Mutating a nanobody against a replicator initiation protein

The target, a replicator initiation protein: MTVIFKEIEAFNKGHRDSIFILKSSLNKIKRGHSMLEVGTLGVLVVDSPQKTHEYIDMVNKHGEDYALGIILGYPPECVLSFTRATLSERKHFGNLSAGSFSFMCPEELKDYAVNYMKDRYGLESQFII

The starting binder, a 121-residue nanobody: QVQLVETGGGLVQPGGSLRLSCTASGFTFSDSTMNWVRQAPGKGLEWLSSINDIGSATLYADSVKGRFTISRDNAKNTLYLQMNSLQPDDTAVYFCAKVDRRYISPLIEYWGQGTQVTVSS

Backbone model:
Amino acid sequence: MTVIFKEIEAFNKGHRDSIFILKSSLNKIKRGHSMLEVGTLGVLVVDSPQKTHEYIDMVNKHGEDYALGIILGYPPECVLSFTRATLSERKHFGNLSAGSFSFMCPEELKDYAVNYMKDRYGLESQFII
Amino acid sequence: QVQLVETGGGLVQPGGSLRLSCTASGFTFSDSTMNWVRQAPGKGLEWLSSINDIGSATLYADSVKGRFTISRDNAKNTLYLQMNSLQPDDTAVYFCAKVDRRYISPLIEYWGQGTQVTVSS
Repeated sequence: MTVIFKEIEAFNKGHRDSIFILKSSLNKIKRGHSMLEVGTLGVLVVDSPQKTHEYIDMVNKHGEDYALGIILGYPPECVLSFTRATLSERKHFGNLSAGSFSFMCPEELKDYAVNYMKDRYGLESQFII
Repeated sequence: QVQLVETGGGLVQPGGSLRLSCTASGFTFSDSTMNWVRQAPGKGLEWLSSINDIGSATLYADSVKGRFTISRDNAKNTLYLQMNSLQPDDTAVYFCAKVDRRYISPLIEYWGQGTQVTVSS
């Protein structure tokens, strides 16, 4: 069964240090945490206050799109590509899933992202347009 | 405000068929990847199927592949799920879901109460 709450499960087990979830799902967090609201419906949940400072510093230097991707541990070139893309361009991005990670990635970076997730996390990936 | 309204559920015998509909408002439906998910009694949400914004690409969970068909009509802001060969394990509340792609980590949203499907032997 595919579990939509894989990020929450991984965070509660200590397998993820940072996750991005709906505000309505906060009651499922069972571990000490800090959080920051992102937009109307989303929250960044992190395992320490130091991570909130890192996020805020990155927002100030590089913007929220960059900061969110980096703090969540996504491949840096995918984060940069997403940050530089217009909204129109972003709708042609695919989705890469690996373990509890799920992020948008342009098709031309698919092989880079697959290798990054394997090298950094030991995870196999699935890519969908 | 995003609004998704699921209809078409009901009681069916094993081997039966149902067609679910989801009418969308409050966002540009034709720009969104759409999904069907379900929740069986006492269990978590299960992803079933995705369809891209123009309907040219679809994906299915192994548990429903070959039995369920996702489709969309962008002129009517409506998402569909044709369900064939229904089994008792398909009993659940079915939700359509909008994916929020404004962030690099897409949020899967669902709204409304869903529609109940019950497959009884």

The site includes a largely hydrophobic surface formed by target Phe20, Leu22, Leu41, Leu68, Tyr74, Phe82 and Met104, which the binder's CDR3 loop covers. The binder's framework meets the target's N-terminus, and CDR2 lies near its C-terminus. Numbering is sequential along each chain and follows no antibody scheme. All structures and outcomes here are computed predictions, and none comes from an assay.

Each step mutates the parent sequence, the best design up to that point.

Step 1. Binder Ile54, in CDR2, has no lasting contact with the target. Would the binder bind better or worse after I54S?

Result: Neither; predicted binding is similar, and the parent sequence stays. Ser54 makes no lasting contact either, which probably explains the tolerance.

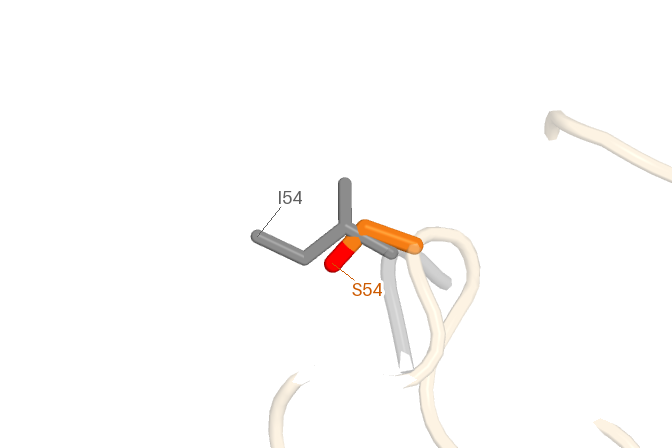
I54S, with the old side chain gray and the new one orange; target residues, blue in close-ups, are too distant to appear here. Throughout, dashed lines are the polar contacts of just the one model drawn; the description keeps to bonds found in a majority of the models.

Step 2. In CDR3, Tyr103 touches target Phe20, Val38 and Leu68, Pro106 touches target Met104, and Leu107 touches target Phe20, Ile21 and Leu22. What does Y103L/P106M/L107M do to binding?

Result: It greatly weakens predicted binding and is dropped. The variant cannot be placed reliably on the target. Losing an aromatic ring and a loop-stiffening proline may spoil the fit, but no single mutation can be blamed.

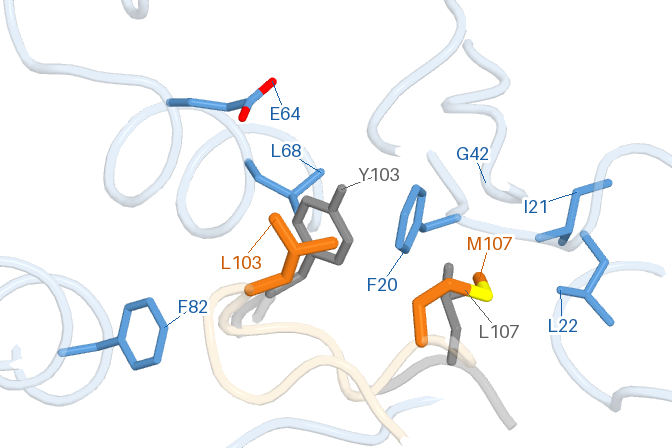
Y103L and L107M near target Phe20, Leu22 and Leu68.

Step 3. Binder Ile104 rests against target Tyr74, Val79 and Phe82 and shares a backbone hydrogen bond with target Met104. Binder Glu109 touches target Leu41. Is I104L/E109I better, worse or the same as the parent sequence?

Result: Worse, by prediction, so neither mutation is kept. There is no trustworthy model of the complex to explain why. Altered branching at 104 or the lost charge at 109 could be responsible.

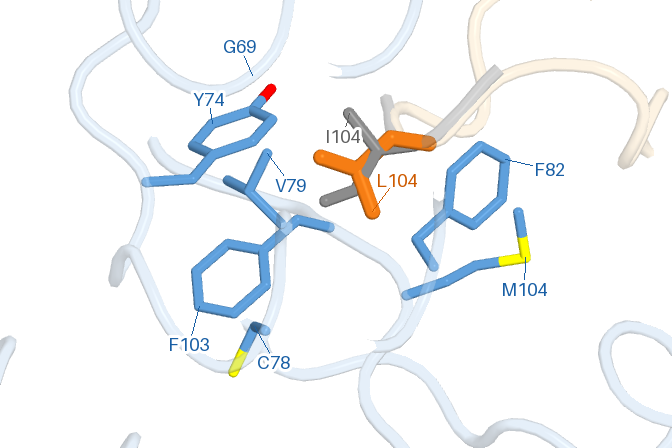
I104L among target Tyr74, Val79, Phe82 and Met104.

Step 4. Asp53, in CDR2, only grazes target Lys91. Ser105, in CDR3, touches target Phe20 and Tyr74, hydrogen-bonding to the latter. Would the binder bind better or worse after D53W/S105K?

Result: Better, the prediction says, and both mutations enter the parent sequence. Trp53 lies against target His92. Lys105 still touches both target rings, and forms a salt bridge with target Glu7 and a hydrogen bond to the Phe20 backbone. Binder Arg101 also gains a hydrogen bond to the backbone of target Arg90. Lysine plausibly fits because its hydrocarbon stem crosses the rings while its charged tip reaches the acid, although either mutation could supply the gain.

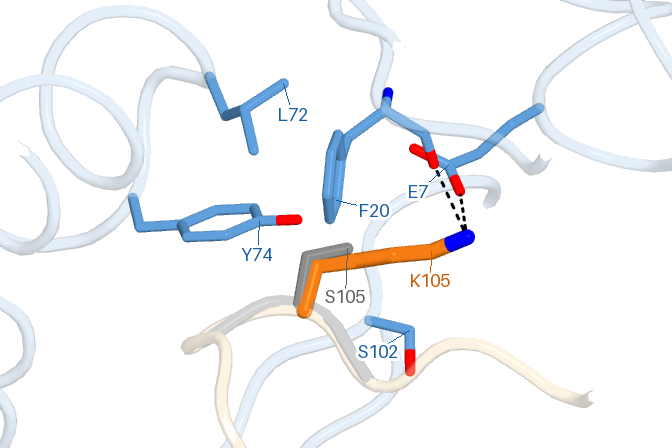
S105K with target Glu7, Phe20 and Tyr74.

Step 5. Binder Lys105 now engages target Glu7, Phe20 and Tyr74. What does K105P do to binding?

Result: It weakens predicted binding, so lysine stays. Pro105 touches target Phe20, Leu72 and Tyr74, while binder Pro106 shifts from target Met104 to Ser102. Nonpolar contact apparently cannot replace the salt bridge and hydrogen bond.

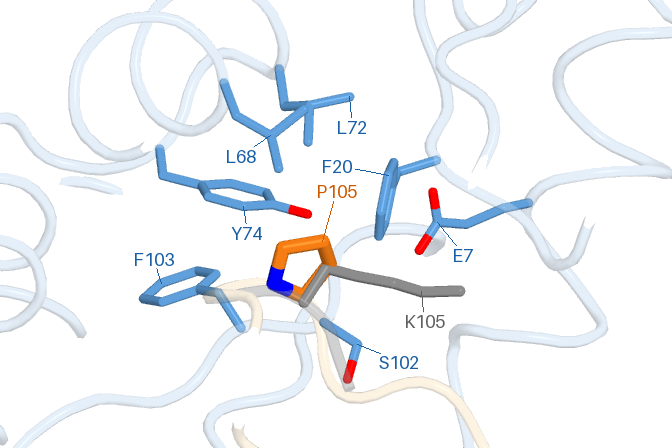
K105P with target Glu7, Phe20, Leu72 and Tyr74.

Step 6. Thr33, in CDR1, makes no consistent contact with the target. Is T33F better, worse or the same as the parent sequence?

Result: Better in the model, and it is carried forward. Phe33 reaches target Ile128 and Ile129. Binder Asn52 gains contact with target Ile128 and binder Pro106 with target Phe103, though the bond to target Arg90 disappears. The large ring probably buries hydrophobic surface that threonine is too short to cover.

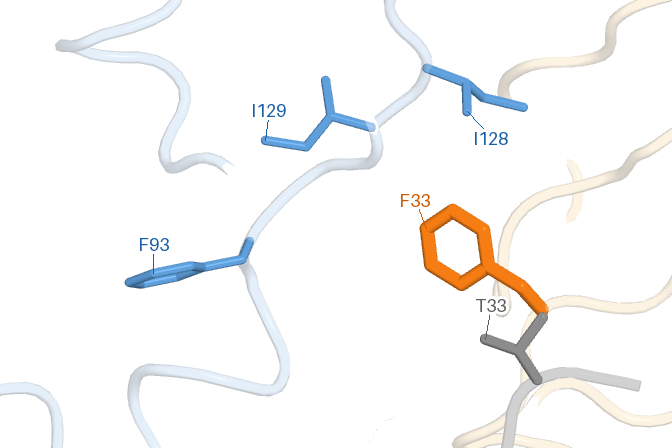
T33F near target Phe93, Ile128 and Ile129.

Step 7. Binder Tyr103 sits against target Phe20, Val38 and Leu68. Would the binder bind better or worse after Y103R?

Result: Worse, as computed, and tyrosine stays. Arg103 trades those contacts for salt bridges with target Glu64 and Asp65, and binder Glu109 loses target Leu41. Charged groups must give up water to pair, so the bridges likely repay less than the lost hydrophobic packing.

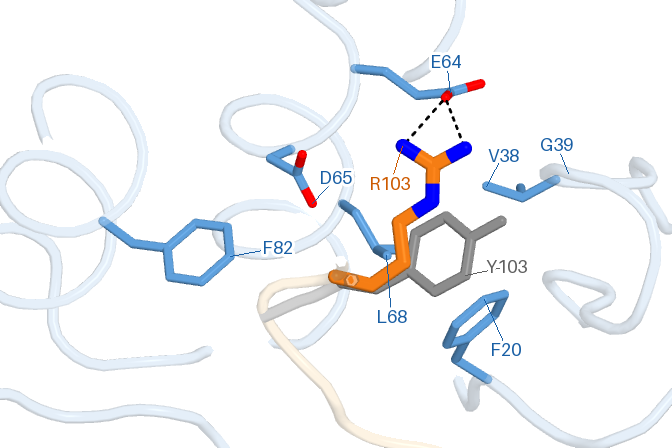
Y103R with target Phe20, Val38, Glu64, Asp65 and Leu68.

Step 8. Asn52, in CDR2, touches target Ile128 and Ile129 and hydrogen-bonds to the Ile129 backbone. In CDR3, Leu107 covers target Phe20, Ile21 and Leu22, and Ile108 meets target Ile4. What does N52I/L107P/I108T do to binding?

Result: It weakens predicted binding sharply and is discarded. No dependable bound arrangement emerges. Isoleucine lacks asparagine's hydrogen-bonding side chain, proline constrains the backbone, and threonine offers less nonpolar surface; any of these could contribute.

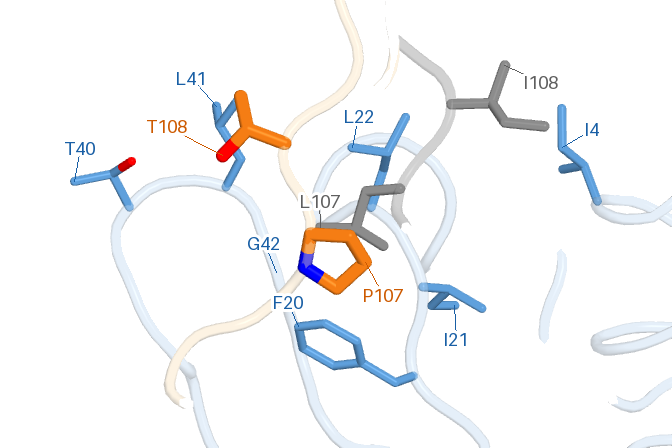
L107P and I108T, overlaid on the parent's pose, near target Ile4, Phe20 and Leu22.

Step 9. With Phe33 now in the binder, Lys105 still pairs with target Glu7, bonds to the target Phe20 backbone and touches Phe20 and Tyr74. Is K105P better, worse or the same as this parent sequence?

Result: Worse again, by prediction, and it is set aside. Pro105 touches target Phe20, Leu68, Leu72 and Tyr74, while binder Pro106 loses target Met104 and binder Glu46 loses target Thr2. The repeat suggests that lysine's polar bonds matter, and consecutive prolines may also distort the loop.

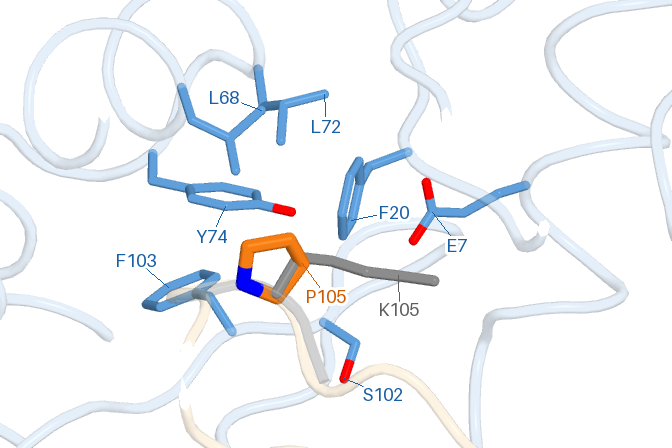
K105P with target Glu7, Phe20, Leu68, Leu72 and Tyr74.

Step 10. Ala57, in CDR2, touches target Ile128. Would the binder bind better or worse after A57S?

Result: Better, as modelled, so it joins the parent sequence. Ser57 touches target Ile129 and hydrogen-bonds to its backbone, while binder Asn52 loses target Ile128. The hydroxyl probably helps by supplying a polar partner with little extra bulk.

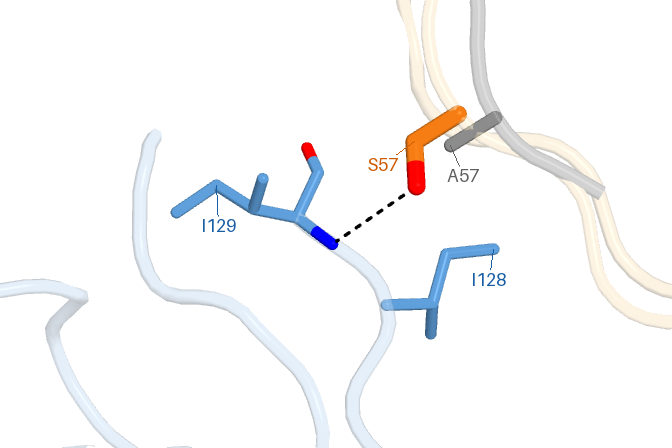
A57S beside target Ile128 and Ile129.

Step 11. In CDR3, Val99 has no stable contact, Arg102 brushes target Thr40, Asp65, Phe82 and Arg90, and Leu107 covers target Phe20, Ile21 and Leu22. What does V99E/R102E/L107I do to binding?

Result: Nothing notable; predicted binding holds steady and the parent sequence is unchanged. Binder Glu99 and Arg101 hydrogen-bond to target Asn95, which binder Phe33 also touches. Glu102 remains peripheral. Ile107 loses target Ile21, and binder Leu59 loses target Ile128. Gains and losses may cancel.

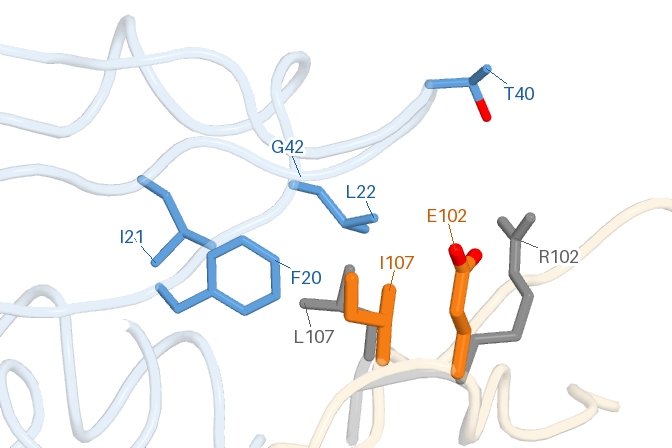
L107I and R102E, with target Phe20, Ile21, Leu22 and Thr40.

Step 12. Ser32, in CDR1, has no lasting contact, while binder Lys105 bonds to target Glu7 and the Phe20 backbone and lies against Tyr74. Is S32Y/K105D better, worse or the same as the parent sequence?

Result: Worse in the prediction, and both are dropped. Tyr32 finds no steady partner. Asp105 touches target Phe20 and Leu72 and hydrogen-bonds to Tyr74, but puts a negative charge beside target Glu7. Repulsion in place of a salt bridge is the likely cost, though K105D is not tested alone.

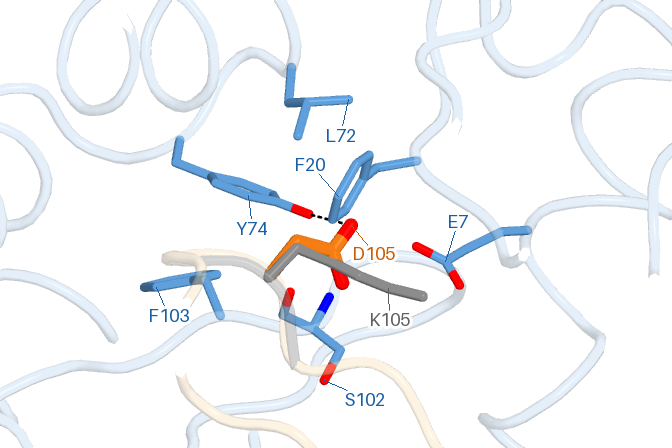
K105D with target Glu7, Phe20, Leu72 and Tyr74.

Step 13. Binder Leu107 lies across target Phe20, Ile21 and Leu22. Would the binder bind better or worse after L107I alone?

Result: Worse, as computed, so the parent sequence stands. Ile107 keeps target Ile21 and Leu22 but loses Phe20, and binder Ser57 loses its packing against target Ile129. New contacts elsewhere, such as binder Trp111 with target Leu22, do not compensate. Branching nearer the backbone may fit less well in this version of the loop.

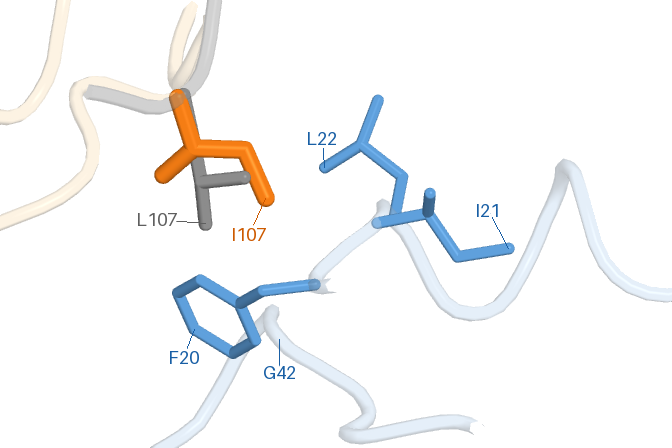
L107I beside target Phe20, Ile21 and Leu22.

Step 14. Binder Val99 has no steady partner, Leu107 touches target Phe20, Ile21 and Leu22, and binder Glu109 touches target Leu41. What does V99E/L107I/E109D do to binding?

Result: It strengthens predicted binding, and all three are kept. Glu99 hydrogen-bonds to target Asn95, which binder Phe33 again touches. Ile107 meets target Phe20, Leu22 and Leu41. Asp109 retains the Leu41 contact, and binder Asp100 gains one. Since L107I alone is unfavorable, its companions apparently outweigh its cost or help it settle differently; their separate shares are unknown.

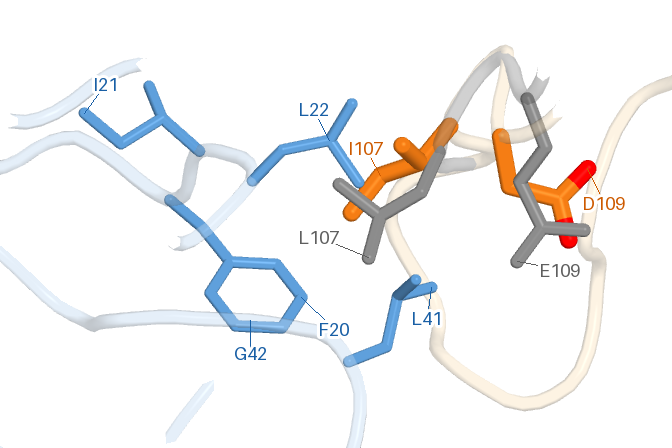
L107I and E109D near target Phe20, Leu22 and Leu41.

Step 15. Ser56, in CDR2, only skims target Ile129. Is S56R better, worse or the same as the parent sequence?

Result: About the same, by prediction, and serine stays. Arg56 makes no lasting contact, so its charge probably adds little. Nearby, binder Ser57 regains a hydrogen bond to the target Ile129 backbone, while binder Ile107 loses target Leu41.

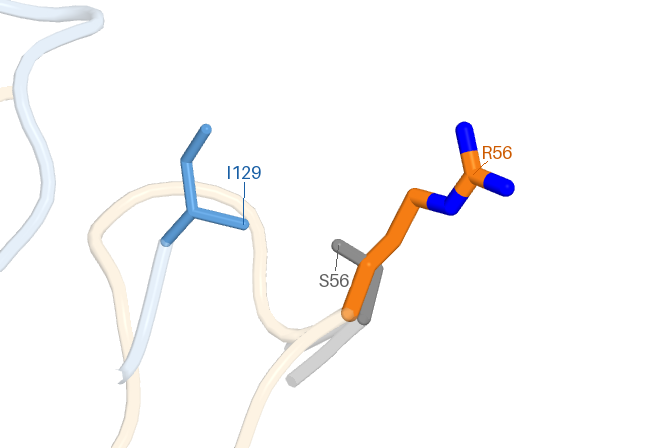
S56R beside target Ile129.

The best design overall comes from step 14 and carries T33F/D53W/A57S/V99E/S105K/L107I/E109D. It is predicted to bind far better than the starting nanobody, with a confidently modelled interface.

Its sequence: QVQLVETGGGLVQPGGSLRLSCTASGFTFSDSFMNWVRQAPGKGLEWLSSINWIGSSTLYADSVKGRFTISRDNAKNTLYLQMNSLQPDDTAVYFCAKEDRRYIKPIIDYWGQGTQVTVSS

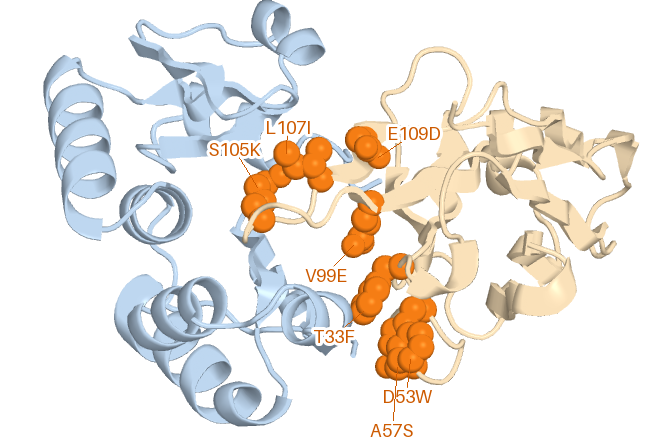
The final complex, with the target pale blue, the binder pale orange and side chains that differ from the start as orange spheres.

The predictions favor a binder whose CDR3 carries the interface. Tyr103, Ile104 and Pro106 cover the hydrophobic surface around target Phe20, Tyr74 and Met104, although of these only Tyr103 is tested alone. Binder position 105 favors lysine, long and positive enough to cross the aromatic rings and pair with target Glu7. Position 107 suits a branched hydrophobic residue, with isoleucine part of a gain only alongside binder Glu99 and Asp109.

Around that core, the predictions favor an aromatic ring at binder position 33 and a small hydroxyl at 57, near target Ile128 and Ile129, though the serine's hydrogen bond comes and goes between models. Binder Trp53 against target His92 and binder Glu99 against target Asn95 belong to favorable combinations. The changes to avoid are arginine at 103, proline or probably an acid at 105, and combined replacements that strip CDR3 of its hydrophobic fit or add or remove a proline.